# Fitting a nanobody to a Xanthomonas DNA-binding protein

The target is a DNA-binding protein from the bacterium Xanthomonas. Its site combines a helical surface with neighbouring loops, which the binder, a nanobody, meets with its three variable loops (CDR1, CDR2 and CDR3) and part of its framework.

Target sequence: MSRKSQMQQFTPRSPQQARQWLEANGMTVSAFARQHGVDRSVVHDLLRGRSQGKYGESHKAAVALGLKAPPNSATQIPTAKSSKG

Starting nanobody: QVQLVESGGGLVQAGGSLRLSCAASGFLSNVIYMGWYRQAPGKQRELVAAIYVVGFTNYGDSVKGRFTISRGNAKNTVYLQMNSLSVEDTAVYYCARVRLPRTPGGSPEFNYYWGQGTQVTVSS

Structure prediction before any mutation:
């Protein structure tokens, strides 16, 4: 019986991993903050480990950076009509 | 226009496997991940698996080790390989694209784009 190889099973990223991701994608903290409508200081605090990303803007930025898991359940499910293609 | 089309659902016996596919079309900015959610009758739609734009993955606790999310070479397709299925896995499975867009003057909010869902039924 072979062991399961390489399933990429992911715990939330560390702040170091999130910084490396931004660098690998050529994205500055300012650009990331602007793209997602968060304060630059919020992103800096997350990347330095000074914020835990528990609530509000900080939490959303943390999820986008991979520091927190996606929400376990969707709180609002728009049954937004898409045209049937 | 943004569309997500799921396929691969069906009836399978417990212990079996299924592979779901999700084909996405239409441009969508500020996407942070695609993923699979599932909803059983009377329950909330819950996270099964997510794959971030850069390839990181996350799984719900009940499916870790049994399910694998992956992305096709075309990047607009994601797959969910489901192994060791049990009756508790019976649900409608929805593909999602999840955005965190900048809003003018407002706070960022998660923005979900859903497919129509595909039924997975696991019989004992």
């Amino acid at each position: 019986m072979s062991r399961k190889s390489q399933m990429q099973q992911f715990t939330p990223r560390s702040p170091q991993q999130a910084r490396q991701w931004l660098e690998a994608n050529g994205m500055t903290v300012s650009a990331f903050a602007r793209q997602h409508g968060v304060d630059r200081s919020v992103v800096h605090d997350l990347l330095r480990g000074r914020s835990q990303g528990k609530y509000g803007e900080s939490h959303k930025a943390a999820v986008a950076l991979g520091l927190k898991a996606p929400p376990n359940s969707a709180t609002q499910i728009p049954t937004a009509k898409s045209s049937k293609g | 226009q943004v569309q997500l089309v799921e396929s691969g659902g069906g009836l399978v016996q417990a212990g079996g496997s299924l592979r779901l596919s999700c084909a996405a079309s239409g441009f969508l900015s500020n996407v942070i991940y695609m993923g699979w959610y599932r909803q059983a009758p009377g329950k909330q739609r819950e996270l099964v698996a997510a794959i971030y734009v850069v390839g990181f993955t996350n799984y719900g606790d009940s499916v870790k080790g049994r399910f694998t999310i992956s992305r096709g070479n075309a990047k607009n397709t994601v797959y969910l390989q489901m192994n060791s299925l049990s009756v508790e896995d019976t649900a409608v499975y929805y593909c999602a694209r999840v955005r965190l867009p900048r809003t003018p003057g407002g706070s960022p909010e998660f923005n979900y784009y859903w497919g129509q869902g595909t039924q997975v039924t696991v019989s004992s």

All structures here are predicted, and every verdict on binding is computed from them rather than measured. Numbering runs sequentially along each chain, with no antibody scheme. Each design is compared with the current lead, initially the starting nanobody.

## CDR2 and CDR3 across the site

Suppose we swap in F56G, in CDR2. Is that an upgrade for binding?

Result: Yes, a predicted upgrade. The phenylalanine rests against target R13, which glycine only grazes. Nearby, binder V54 gains target F32 and L65, and binder Y33 gains target V63, although binder P108 loses target V38. Removing the ring may let CDR2 settle against the helices. F56G is carried forward.

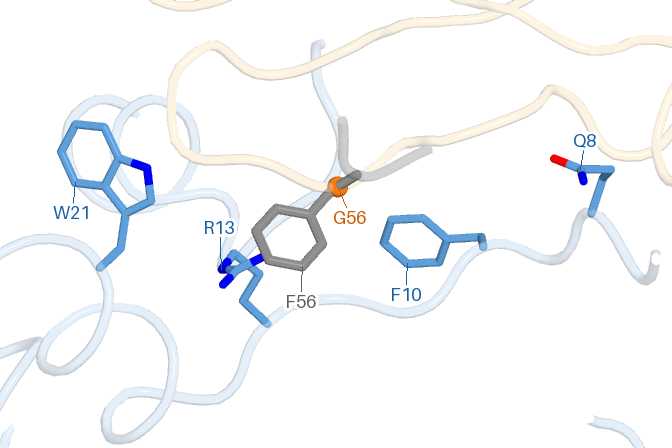
F56G beside target F10, R13 and W21, with the old side chain gray, the new residue orange and target residues blue. Dashes in these pictures mark polar contacts in a single prediction; the description keeps to bonds found in a majority of the models.

Does binding go down after L100Q, in CDR3?

Result: Yes, it is predicted to fall sharply. Leucine lies against target K60, whose long side chain offers a nonpolar stem. With glutamine, the nanobody has no reliable placement, suggesting that a polar amide suits this spot poorly.

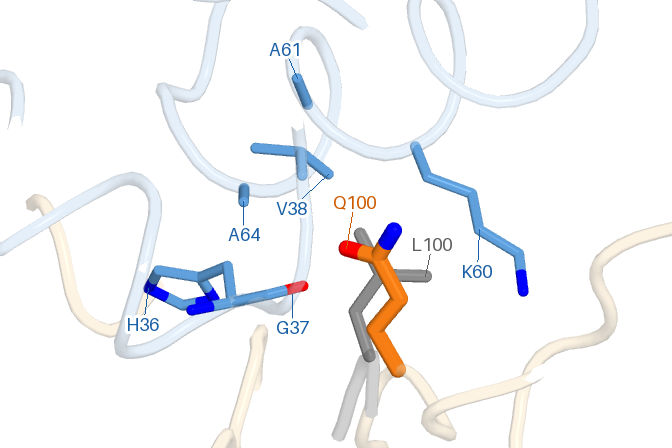
L100Q among target H36, V38, K60 and A64.

Does P108Y, also in CDR3, bind more tightly or more loosely than the current lead?

Result: Much more loosely, by prediction. Proline only brushes target K60, yet the tyrosine variant yields no trustworthy arrangement. Proline's rigidity may shape the loop, or tyrosine may simply be too large.

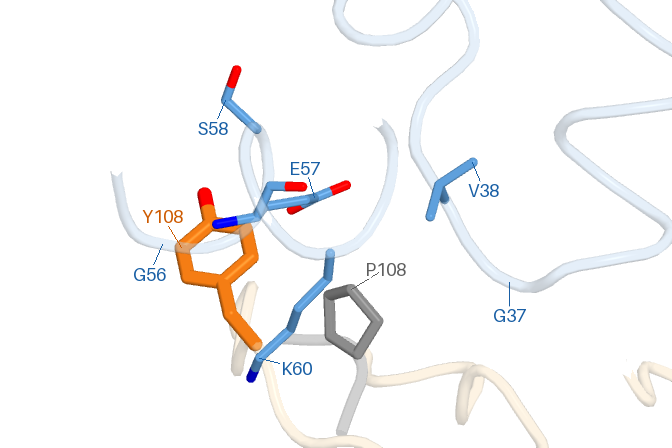
P108Y laid onto the earlier design's pose, near target V38, E57 and K60.

Would putting G56Q into CDR2 be an upgrade?

Result: No, a large predicted downgrade. Glycine sits just within reach of target R13, while glutamine leaves the docking uncertain. Since glycine also outperforms phenylalanine, this position may need smallness or backbone flexibility.

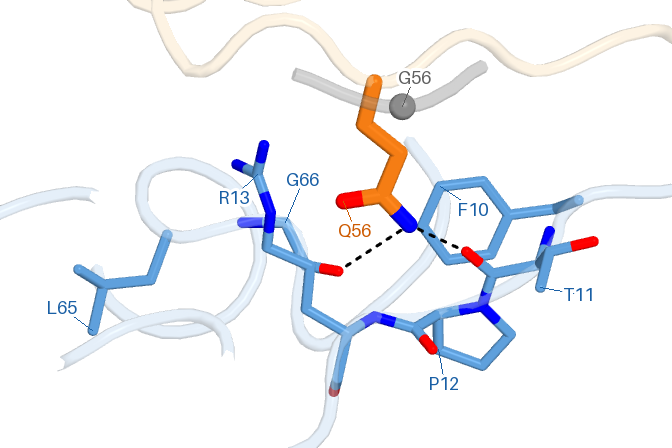
G56Q alongside target F10, T11, P12 and R13.

## CDR1 and CDR3 against the helices

Does binding drop with Y33E, in CDR1?

Result: Yes, the predicted drop is steep. Tyrosine covers target V63 and P70, and no dependable complex emerges with glutamate. A charged carboxylate is probably a poor replacement for a ring on these nonpolar residues.

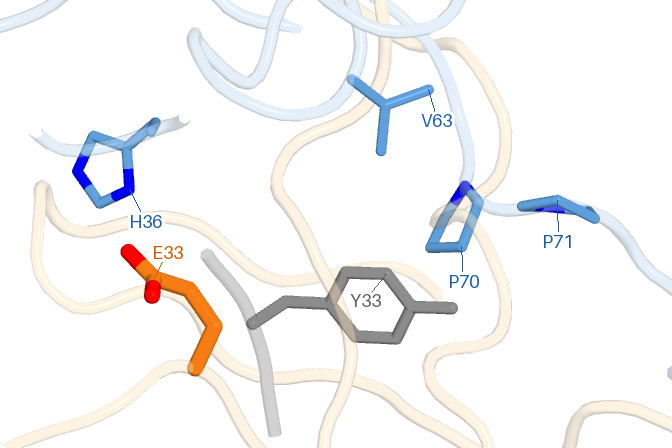
Y33E overlaid on the earlier design's pose, with target V63, P70 and P71.

Does the CDR3 substitution F110L tighten or loosen binding?

Result: It is expected to loosen it greatly. Phenylalanine spans target K60, V63 and P71. Leucine is also hydrophobic, but the variant cannot be placed with confidence, so the ring's breadth and flatness probably matter.

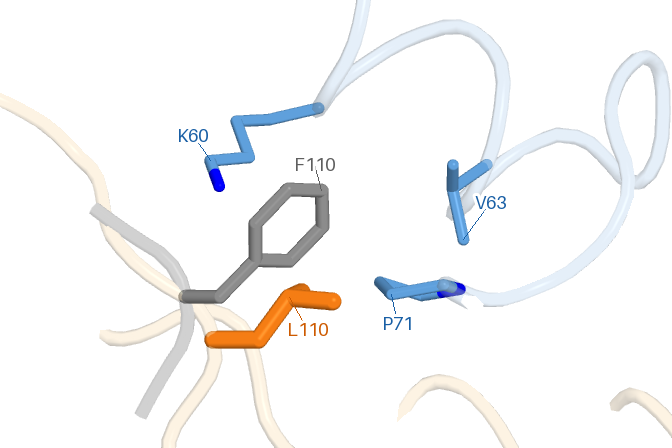
F110L facing target K60, V63 and P71.

Suppose CDR1 takes I32R. Is that a step up?

Result: No, a big step down in predicted binding. Isoleucine nestles against target H36 and A64, whereas arginine leaves the binding mode unresolved. A long, charged side chain plausibly fits badly into this compact contact.

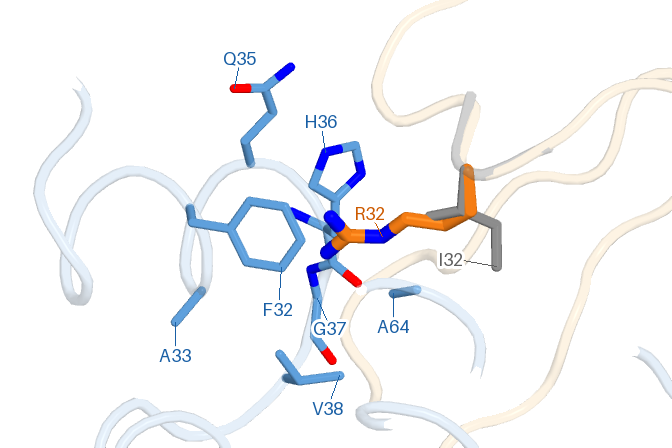
I32R superimposed on the earlier design's pose, near target F32, H36 and A64.

Back in CDR3, does binding decline after L100Y?

Result: Yes, modelled binding declines steeply. Leucine leans on target K60, and with tyrosine no credible placement is found. The longer, rigid ring may not fit the space that leucine fills.

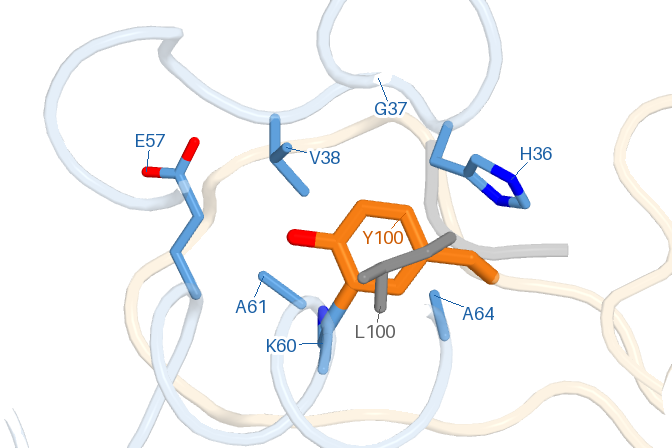
L100Y surrounded by target H36, V38, K60 and A61.

Is binding tighter or looser with N111Q, further along CDR3?

Result: Tighter than the current lead, in the prediction. Neither amide holds a steady contact with the target, so the effect looks indirect. The backbone of binder L100 gains a hydrogen bond to target H36, and binder P108 gains target G37 and V38. Meanwhile, binder N30, I32 and R45 lose packing against target Q35, H36 and P78, respectively. N111Q joins F56G in the lead.

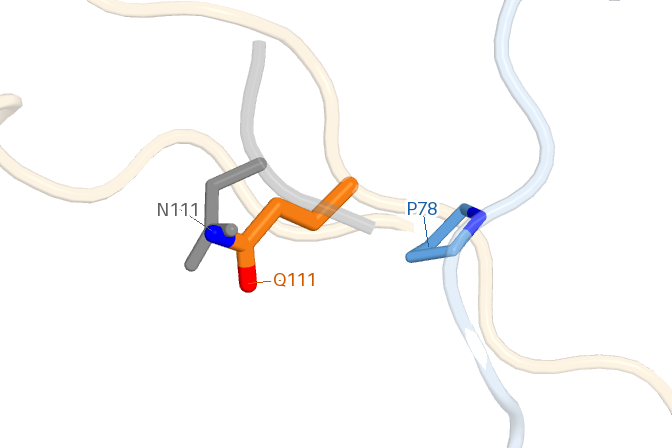
N111Q shown with target P78.

Would Y33H, in CDR1, count as an upgrade?

Result: No, a major computed downgrade. Histidine keeps tyrosine's contact with target P70 but loses target V63. As with glutamate, a shorter, more polar side chain seems unable to bridge that nonpolar pair.

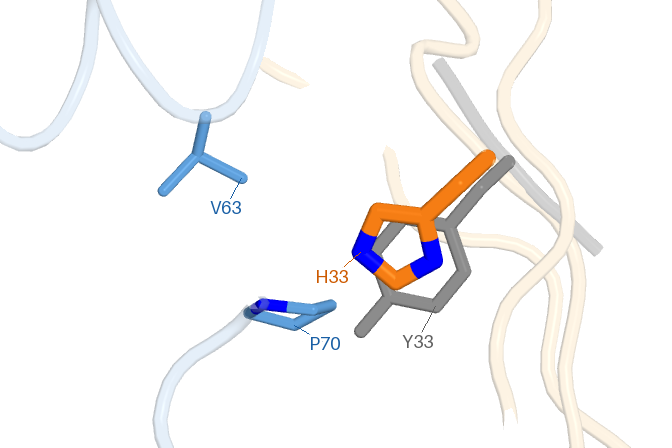
Y33H next to target V63 and P70.

Does binding go down after P101V, in CDR3?

Result: No, it is predicted to go up instead. Both residues merely skim target H36. Binder R102 gains a hydrogen bond to the backbone of target G37, binder P108 trades target G37 for E57, and binder V53 meets target W21. Releasing proline's backbone constraint may let the loop adjust. P101V is kept too.

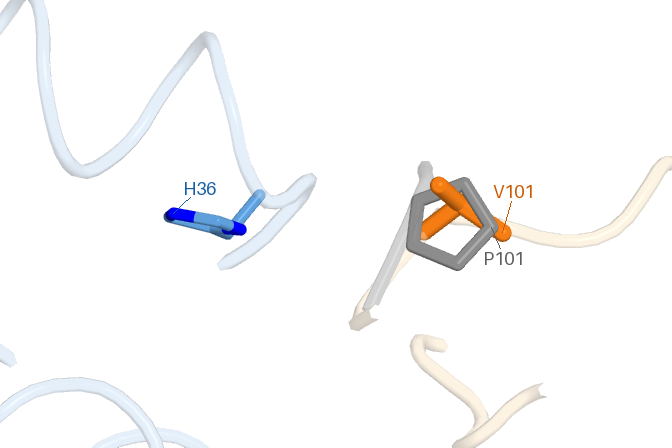
P101V beside target H36.

Next door, does L100T hold the target more tightly or more loosely?

Result: More loosely, as modelled. Threonine hydrogen-bonds to target H36 but gives up leucine's packing on target H36 and K60. Hydrogen bonds from binder R102 to target G37 and from the binder's P108 backbone to target K60 also disappear. The polar contact apparently cannot replace leucine's fit.

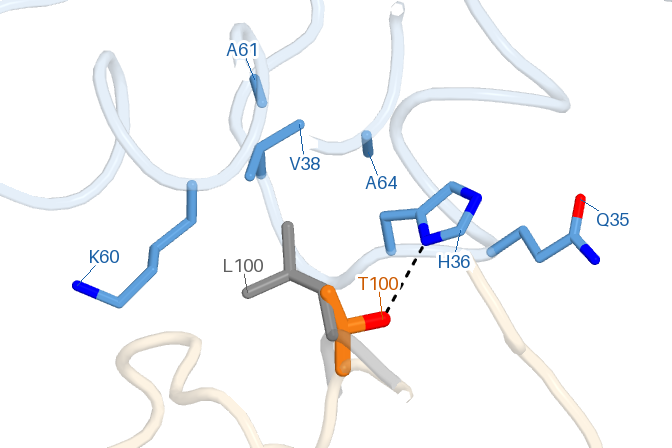
L100T amid target Q35, H36, K60 and A64.

## Along the target's loops

Say we introduce Y112D, at the end of CDR3. Is that an improvement?

Result: No, a predicted setback. Tyrosine lies across target A74 and I77, while aspartate makes only glancing contact with target A74, T75 and Q76. Binder L47 and A50 also lose target P70, and binder N58 loses target A69. The ring may help hold this whole stretch against the nanobody.

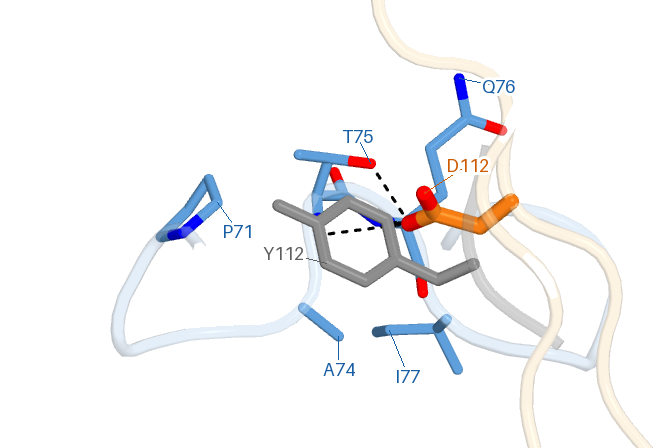
Y112D along target A74, T75, Q76 and I77.

Does binding fall with Y52V, in CDR2?

Result: No, predicted binding stays about level. Tyrosine contacts target V63, G66 and P70 and hydrogen-bonds to the backbone of target K68. Valine retains only target P70, which binder L47 loses. New contacts with target P71 may compensate: binder Y33 rests on it, and binder Y37 hydrogen-bonds to its backbone. The lead keeps Y52.

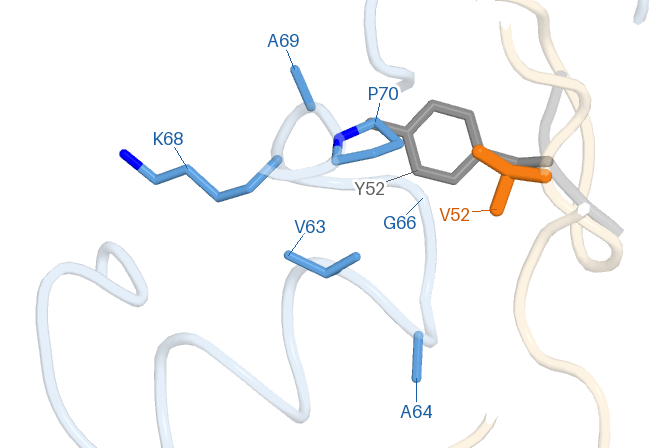
Y52V near target V63, G66, K68 and P70.

Is the G56V design a tighter or looser binder than the current lead?

Result: Looser, according to the prediction. Glycine lightly touches target F10, T11 and R13. Valine presses against target R13, as binder V54 now does, but V54 loses target L65 and binder Y33 loses target V63. This echoes the phenylalanine version, suggesting that a side chain here draws the binder off the helix.

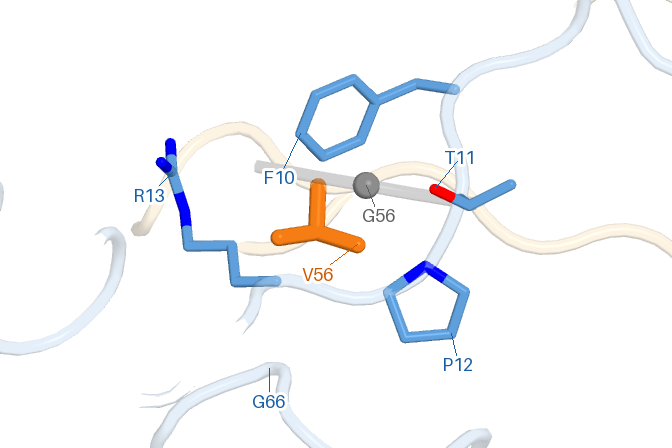
G56V by target F10, T11 and R13.

## CDR3 and its surroundings

Suppose we make Q111V. Is that an upgrade?

Result: No, the prediction is more of a wash. Glutamine has no consistent target partner, and valine scarcely reaches target T79. Binder I32 regains target H36 and binder Y37 hydrogen-bonds to the backbone of target P71, without a clear benefit. Q111 stays.

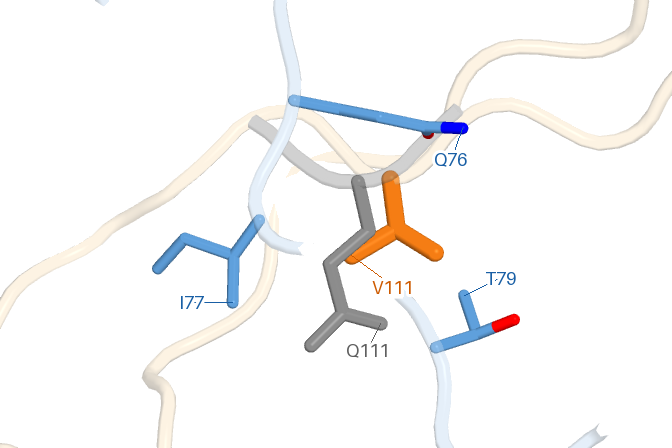
Q111V with target Q76, I77 and T79.

Does binding weaken after L100W?

Result: Yes, it is predicted to weaken greatly. Tryptophan keeps leucine's contacts with target H36 and K60 and adds target V38, A61 and A64. However, target K60 loses both its hydrogen bond to the backbone of binder P108 and its salt bridge with binder E109. The bulky ring probably disrupts these polar interactions at a cost that extra packing cannot repay.

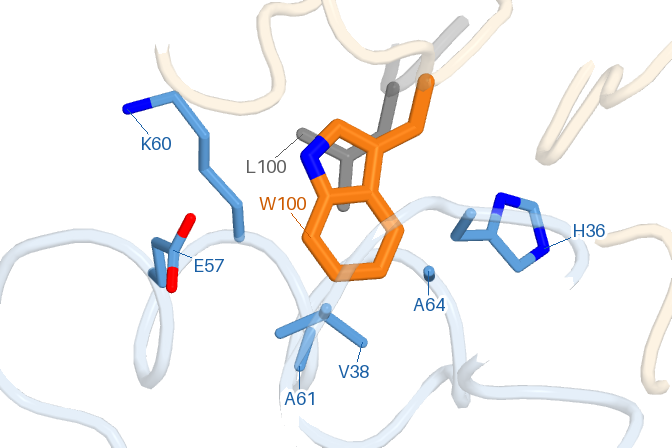
L100W among target H36, V38, K60, A61 and A64.

## The whole interface

The best design overall is F56G+P101V+N111Q. It is predicted to bind far better than the starting nanobody, with moderate confidence in the modelled interface.

Final nanobody: QVQLVESGGGLVQAGGSLRLSCAASGFLSNVIYMGWYRQAPGKQRELVAAIYVVGGTNYGDSVKGRFTISRGNAKNTVYLQMNSLSVEDTAVYYCARVRLVRTPGGSPEFQYYWGQGTQVTVSS

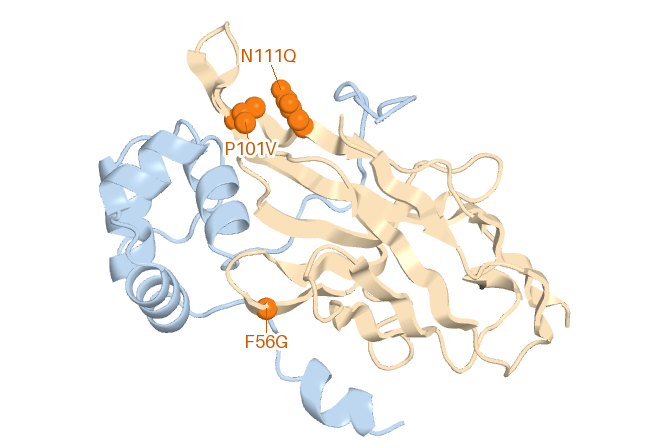
The final complex, with the target pale blue, the binder pale orange and F56G+P101V+N111Q as orange spheres.

The predictions favor broad aromatic side chains at binder positions 33, 110 and 112: Y33 on target V63 and P70, F110 on target K60, V63 and P71, and Y112 on target A74 and I77. Binder Y52 appears less essential, since valine does about as well.

Against the helices, they favor medium-sized hydrophobic residues, with binder I32 on target A64 and binder L100 on target H36 and K60. Leucine outperforms both polar and aromatic alternatives there. Binder P108 is worth keeping, along with the polar links that it and binder E109 make to target K60.

Binder positions with little direct contact also count. The predictions prefer glycine at 56, valine over proline at 101, and glutamine or valine at 111. They argue against adding a side chain at 56, putting charge at 32, 33 or 112, shrinking the rings at 33 or 110, and crowding target K60 with a bulky residue at binder position 100 or 108.